# Reshaping a minibinder against hypoxanthine phosphoribosyltransferase

Our target was hypoxanthine phosphoribosyltransferase from Mycoplasmoidaceae, an enzyme of purine salvage. The site was one face of a helix, together with a nearby strand and loops.

The target sequence: MRIDKHVEKILVTHNKIIKNINKCADWINSKFKNQSVVLIGVLKGCTPFVGHLLPKLKIDLVLDFISVSSYANGVKQDENIKIKNLMVDVKDKNVIIADDVIDSGRTLKALKDMFISYGAKSVTLVTLVDKKEGRKIDFDVDYSCLSLPNEWIVGWGFDIKESFRNLPYIGILKKEYQQ

The starting minibinder, 94 residues long: HRSLEERLFYAHQQFIQFYSKMTDKQQKEFVQIFRQFFDAARGSKSKSLSSEDAAYIEQKFQEAAESFREGKLSPEEVLKELRALLKKLKEILS

Computed backbone of the complex, before any changes:
Amino acid sequence: MRIDKHVEKILVTHNKIIKNINKCADWINSKFKNQSVVLIGVLKGCTPFVGHLLPKLKIDLVLDFISVSSYANGVKQDENIKIKNLMVDVKDKNVIIADDVIDSGRTLKALKDMFISYGAKSVTLVTLVDKKEGRKIDFDVDYSCLSLPNEWIVGWGFDIKESFRNLPYIGILKKEYQQ
Amino acid sequence: HRSLEERLFYAHQQFIQFYSKMTDKQQKEFVQIFRQFFDAARGSKSKSLSSEDAAYIEQKFQEAAESFREGKLSPEEVLKELRALLKKLKEILS
């Protein structure tokens, strides 16, 4: 396997990522044994994570995806968090939210609280990556597959300006491309 | 003609952008107030909300969100407004 010319080094190989996703699946299967869940992926970064996780889940589930956007409206205003594309009713459901990374924790805490407001029975957060050094609040997810340093990572769903999502590993972007 | 649940979803999105300005206790109350709004909307299938009442509720959400955004209301004052509005909605739907 060749390293992309924009990548300084590989942090996690494809096979190691898969092994850790298998452990995440085992954890979910045990936690929700004989129960039903709504599995919600946070686009677009969740895509390889959810794609590899989904067929390993041995529980009844309904799959949905959301986008969470921040936008400035061209004037001096704070950005909004907006959920788009939620199609499944979550009232009285066990909800699992799958995202690519927890960093500050603010977005994922807000998402968890939003789904509680919508009437979810429970909300479980899982991420592919945990960047603990990036935390800005006292908050953690229920499960993270990998603990990684606070670096500019690309590949396996992680992008810079929509590029590199399809790299078959997680790597560090070279400094000359970190802008 | 949007349903009450759709209007509540829009209203909830308006307030969530300022969620980090609330204390943990205020955030817990905000979550529970909106959970009750959604429960009330979903339970109202046996009693219709008039278009006038729906417009009033939506207008009050918009006014509170704008005031909060502009710094004219504190988080606690917004929660007081939301509690009063929830009580009003429950009275209309009862």

Every structure and every shift in binding described here came from computation, and none was observed in an experiment.

At the start, two binder helices met the site. On helix 1, F9, H12 and I16 covered the target's M114, S117 and Y118, while Q13, Q17 and Y19 supplied hydrogen bonds. Helix 2 ran alongside, from Q27 at the target's K109 to R42 at its K91. Each candidate was made from the best design so far, which we will call the parent, and compared with it.

## Candidate 1: Q13A and S20D

Q13A and S20D, both on helix 1, were predicted to diminish binding. Q13 had hydrogen-bonded to the target's I83 backbone and Y118, whereas alanine only grazed its I81. Position 20, previously without a steady partner, gained a salt bridge to the target's R106, which apparently did not make up for the losses. The parent stayed.

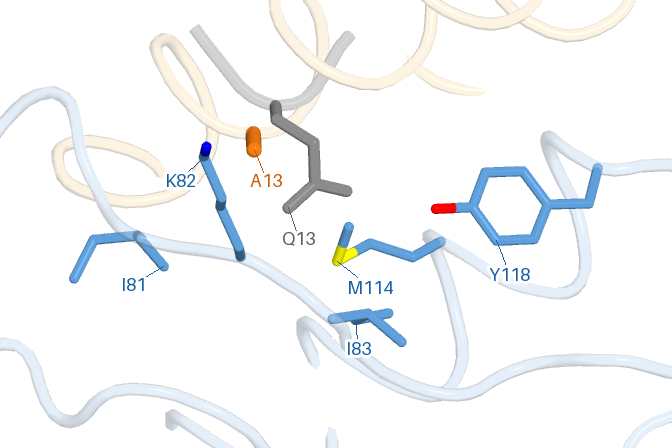
Q13A beside the target's I81, I83 and Y118, with the old side chain gray, the new one orange and target residues blue. In every panel, a dashed line is a polar contact in that particular model; only those that persist from model to model count as bonds in the text.

## Candidate 2: I16L and S20D

Pairing I16L with S20D left computed binding about level, and neither was kept. Leucine lay against the target's M114 just as isoleucine had. This time D20 sat near the target's E79, a like charge, so the same aspartate could find quite different neighbors.

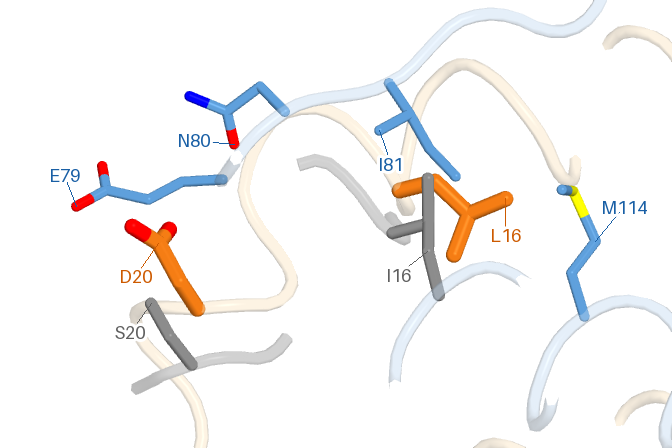
I16L and S20D with the target's E79, N80, I81 and M114.

## Candidate 3: F9W, Q32R and F34Y

F9W, Q32R and F34Y were predicted to be very damaging and were dropped. F9 had rested on the target's Y118, while Q32 and F34 on helix 2 only brushed the site. No reliable binding arrangement emerged, so crowding by three larger side chains remained a guess.

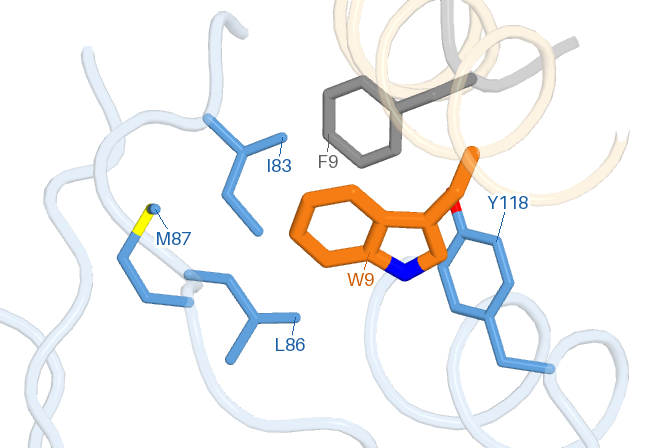
F9W with the target's I83, L86, M87 and Y118.

## Candidate 4: Q14K, S20D and F38Y

With Q14K, S20D and F38Y, computed binding went up, giving us a new parent. D20 leaned against the target's R106 and formed a salt bridge with it. On helix 2, Y38 retained phenylalanine's contact with the target's Y118 and added S117, plausibly a good neighbor for a more polar ring. Position 14 had no steady partner before or after.

The binder also shifted. Its E5 reached the target's Y118 and its F9 reached M114, while its V31 and R35 gave up some contacts. No single change could take the credit.

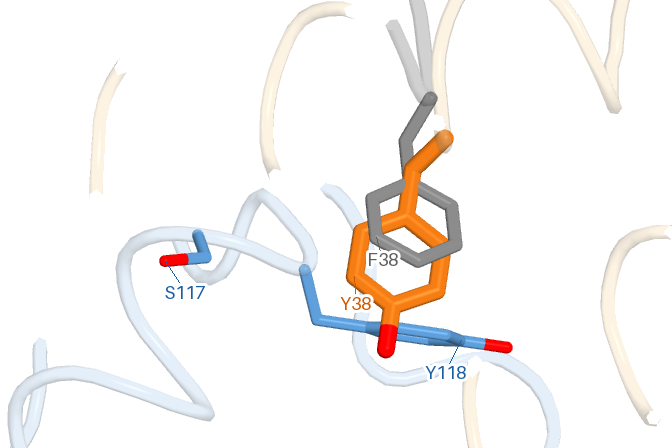
F38Y beside the target's S117 and Y118.

## Candidate 5: I16L and L93V

The candidate carrying I16L and L93V outperformed the parent in silico and replaced it. Leucine covered the target's A110 and M114, as isoleucine had, and neighboring binder residue Q17 gained packing and a backbone hydrogen bond at the target's E79. Position 93, on helix 5, stayed out of the interface. Leucine may have subtly reseated helix 1, but it had also appeared in candidate 2 without a gain, so context or L93V may have mattered.

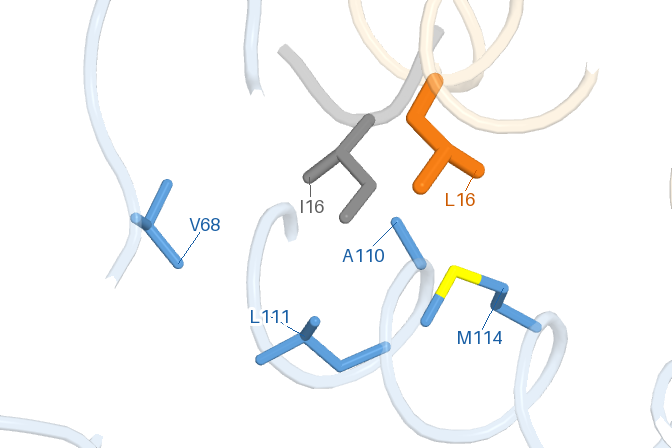
I16L among the target's V68, A110, L111 and M114.

## Candidate 6: Y19N and F34M

Y19N and F34M sent computed binding sharply down and were discarded. Y19 had spanned the target's A110 and D113 and hydrogen-bonded to the aspartate, but the short asparagine scarcely reached that helix. Position 34 skimmed the target's S117 either way, making the missing tyrosine the likelier cause.

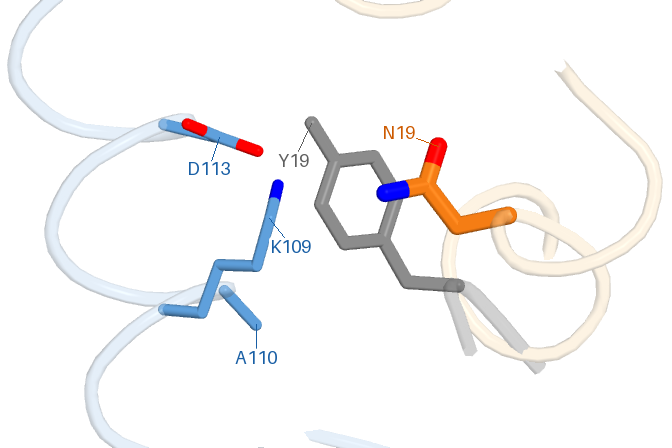
Y19N facing the target's K109, A110 and D113.

## Candidate 7: Y19F, R42I and R69I

Next came Y19F, R42I and R69I, predicted to diminish binding greatly. The binder could not be placed with confidence. It lacked the hydroxyl that Y19 had offered the target's D113, and the arginine at 42 that had bonded to the target's Y118 backbone. Either loss may have mattered, while R69 on helix 4 had only grazed the site. We kept the parent.

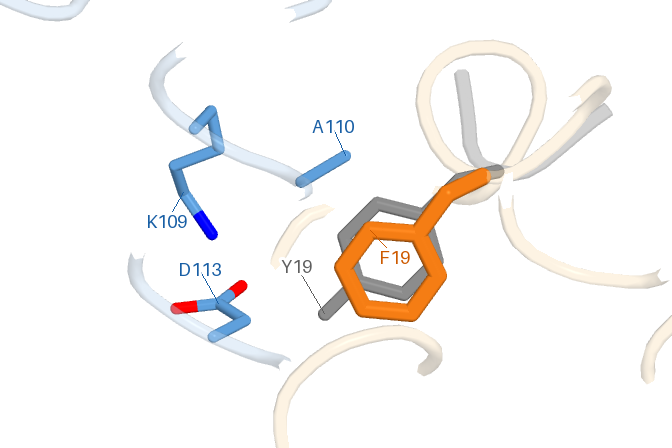
Y19F laid onto the parent's pose, near the target's K109, A110 and D113.

## Candidate 8: Y10N and Q27N

Y10N with Q27N underperformed badly in silico and went no further. Position 10, on helix 1, had no lasting contact in either form. Q27 had hydrogen-bonded to the target's K109, which asparagine, one carbon shorter, hardly reached. The bond from the binder's Y19 to the target's D113 vanished too, suggesting that this end of the interface had loosened.

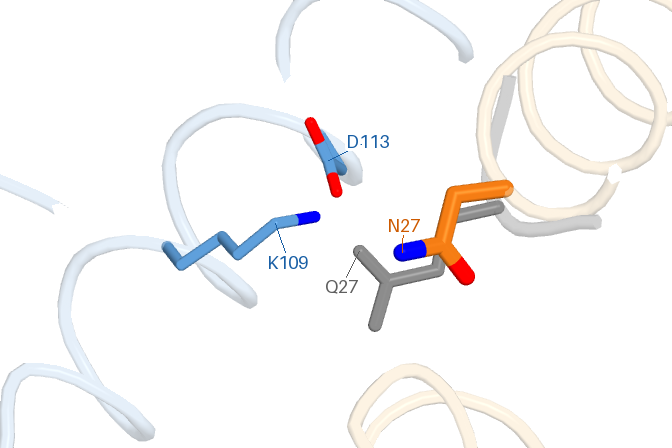
Q27N near the target's K109 and D113.

## Candidate 9: Y10F and R42E

Y10F and R42E were predicted to be very harmful, so the parent stood. F10 only brushed the target's I83. E42 formed a salt bridge with the target's K91, but arginine's packing there and its bond to the Y118 backbone were gone. The binder shifted, and its E5 and Q17 each lost hydrogen bonding. An attractive charge pair, it seemed, could cost more than it returned.

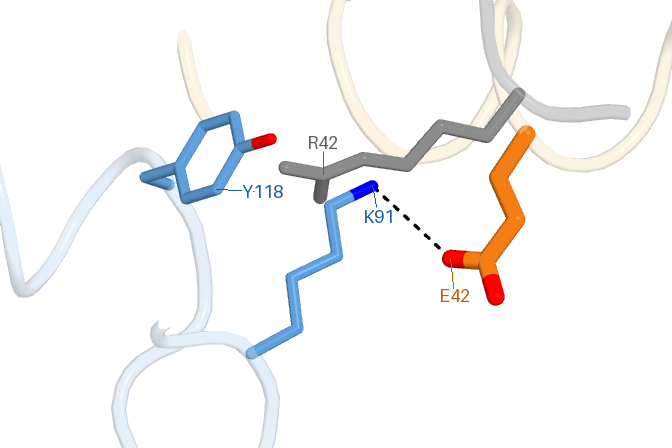
R42E beside the target's K91 and Y118.

## Candidate 10: Q27L and Y38F

Under Q27L and Y38F, computed binding fell steeply, and neither was retained. There was no trustworthy complex to inspect. Leucine could not have reproduced the side-chain hydrogen bond to the target's K109, and position 38 lost its hydroxyl near the target's S117, but the two effects could not be separated.

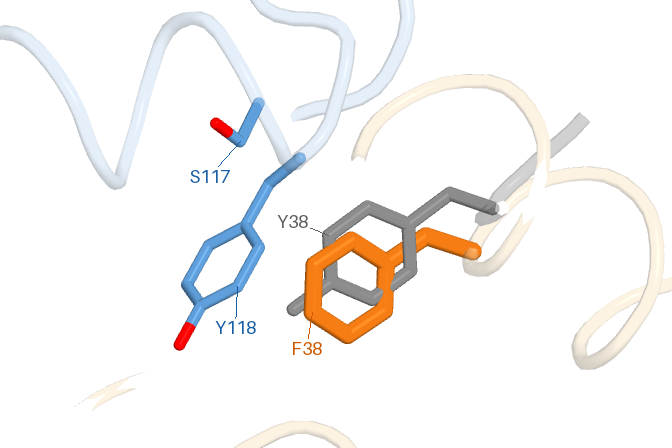
Y38F with the target's S117 and Y118.

## Candidate 11: Y10W, Q17L and R69P

The combination of Y10W, Q17L and R69P underperformed in silico and was set aside. Q17 had lain along the target's E79 and N80, hydrogen-bonding to the former, whereas leucine merely skimmed this polar loop. W10 found no steady partner. P69 lost arginine's faint contact with the loop and may also have disturbed helix 4.

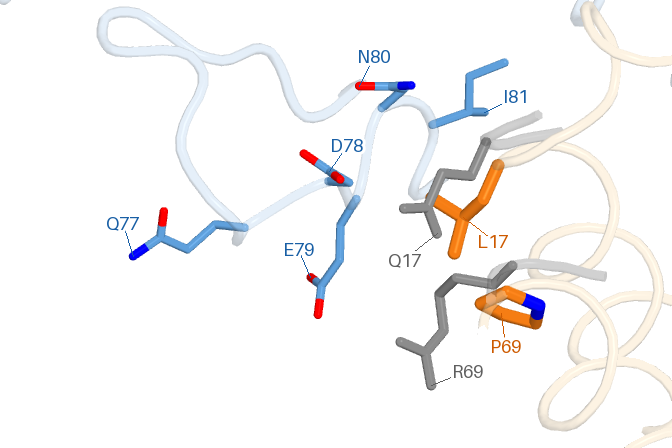
Q17L and R69P along the target's loop from Q77 to I81.

## Candidate 12: V31F and R35T

V31F and R35T, both on helix 2, were predicted to be severely damaging and were not kept. V31 had fitted against the target's D113 and S117, and R35 had bonded to its I116 backbone. No dependable pose was found. Perhaps phenylalanine was too bulky for so close an approach, or threonine too short.

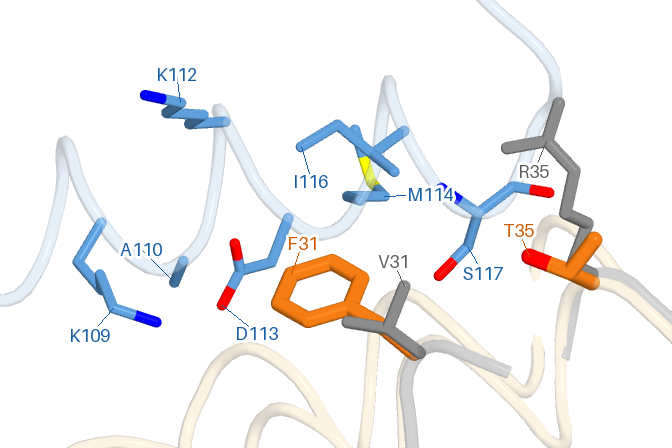
V31F and R35T laid onto the parent's pose, by the target's D113, I116 and S117.

## Candidate 13: Q17D and Y19V

Computed binding went far down with Q17D and Y19V, leaving the parent in place. The new geometry was uncertain. In the parent's arrangement, aspartate would have brought a negative charge toward the target's E79, and valine could not have replaced tyrosine's hydrogen bond to the target's D113.

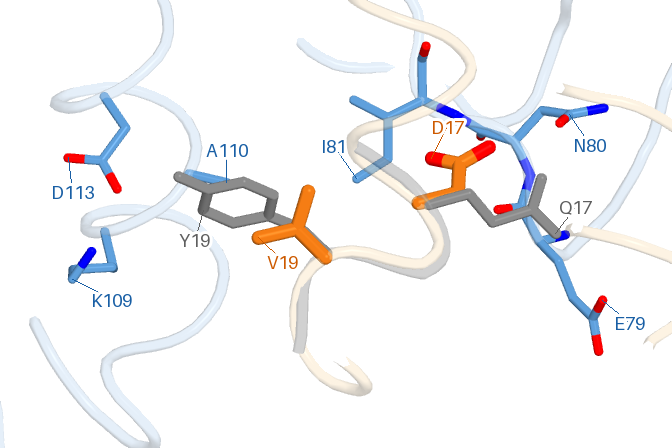
Q17D and Y19V laid onto the parent's pose, near the target's E79, N80, A110 and D113.

## Candidate 14: F61L and Q62F

F61L and Q62F were predicted to boost binding, and this candidate became the parent. Neither helix 4 position touched the target steadily, before or after, so their contacts did not explain the gain. Altered packing within the binder was one possibility.

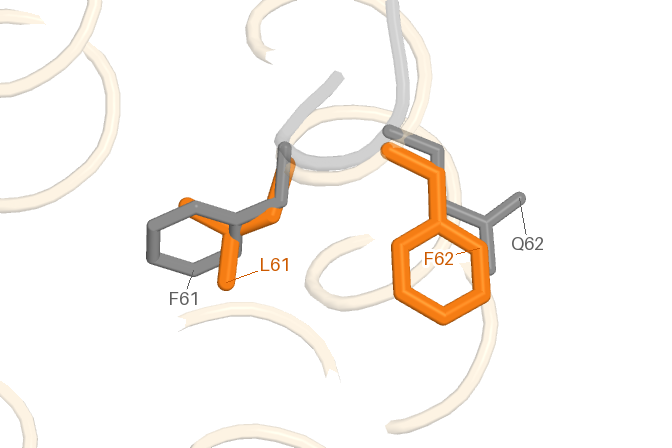
F61L and Q62F, with no target residue near enough to draw.

## Candidate 15: E63A and K90Q

E63A and K90Q were predicted to be harmless but offered no clear gain, so they were not adopted. They removed charges from helices 4 and 5, at positions that engaged the target in neither version.

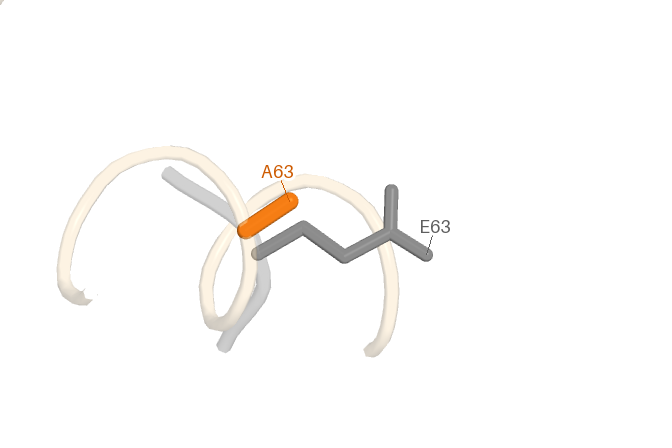
E63A, with no target residue close enough to show.

## Candidate 16: Q17W and R35L

Q17W and R35L were predicted to diminish binding sharply and were dropped. Q17 had followed the target's loop from D78 to N80, bonding to the D78 backbone. Tryptophan instead lay on the target's V68, S69 and S70. L35 still touched the target's S117 but lost arginine's bond to the I116 backbone. Hydrophobic bulk appeared to be a poor substitute for these polar links.

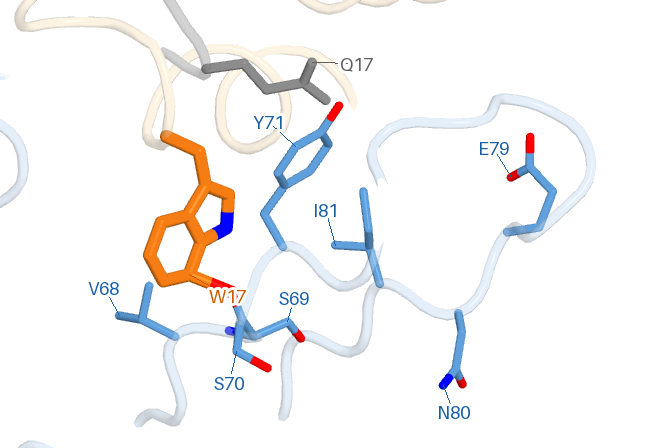
Q17W with the target's V68 to Y71 and E79 to I81.

## Candidate 17: K14A, Y38F and R42N

With K14A, Y38F and R42N, the candidate underperformed by a wide margin in silico and was not kept. A14 lost a glancing contact with the target's E79, F38 held the target's Y118 but not S117, and N42 made none of arginine's contacts. The binder's E5 also let go of the target's Y118. A salt bridge from the binder's D39 to the target's K91 apparently could not compensate.

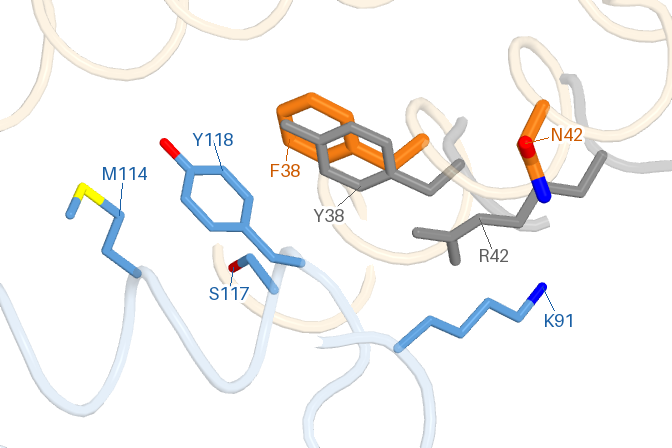
Y38F and R42N with the target's K91, M114, S117 and Y118.

## What this target wants from a binder

The best design was candidate 14, which far outperformed the start in silico and had a confidently predicted interface. It carried Q14K, I16L, S20D, F38Y, F61L, Q62F and L93V.

Its sequence: HRSLEERLFYAHQKFLQFYDKMTDKQQKEFVQIFRQFYDAARGSKSKSLSSEDAAYIEQKLFEAAESFREGKLSPEEVLKELRALLKKLKEIVS

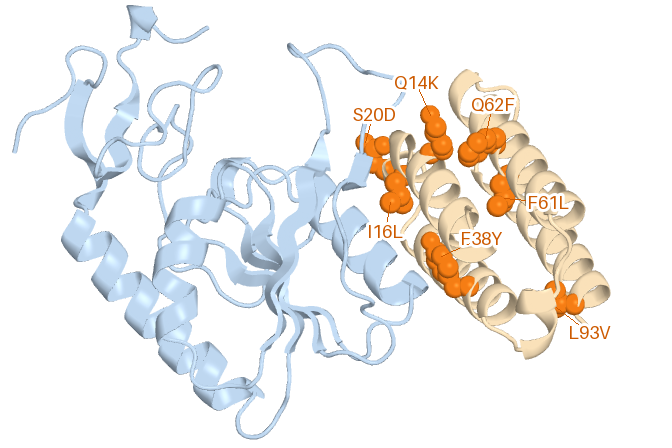
The final complex, with the target pale blue, the binder pale orange and side chains that differ from the start as orange spheres.

The predictions favored a hydrophobic and aromatic center, with the binder's F9, H12, L16 and Y38 covering the target's M114, S117 and Y118, and a compact V31 against the same helix.

Around that center, they favored polar side chains long enough to reach their partners. On helix 1, these were E5 for the target's Y118, Q13 for its I83 backbone, a neutral Q17 for its acidic loop, Y19 for its D113 and D20 for its R106. On helix 2, they were Q27 for the target's K109, and R35 and R42 for its I116 and Y118 backbones. The binder's R69 ended in a salt bridge with the target's D78.

Because changes always came in groups, these preferences remained inferences. Taken together, the predictions argued against shortening the polar side chains at the rim, making them hydrophobic, adding bulk at 9 or 31, or trading R42 for a tempting salt bridge. They favored preserving that rim while exploring modest changes at the center and positions outside the interface.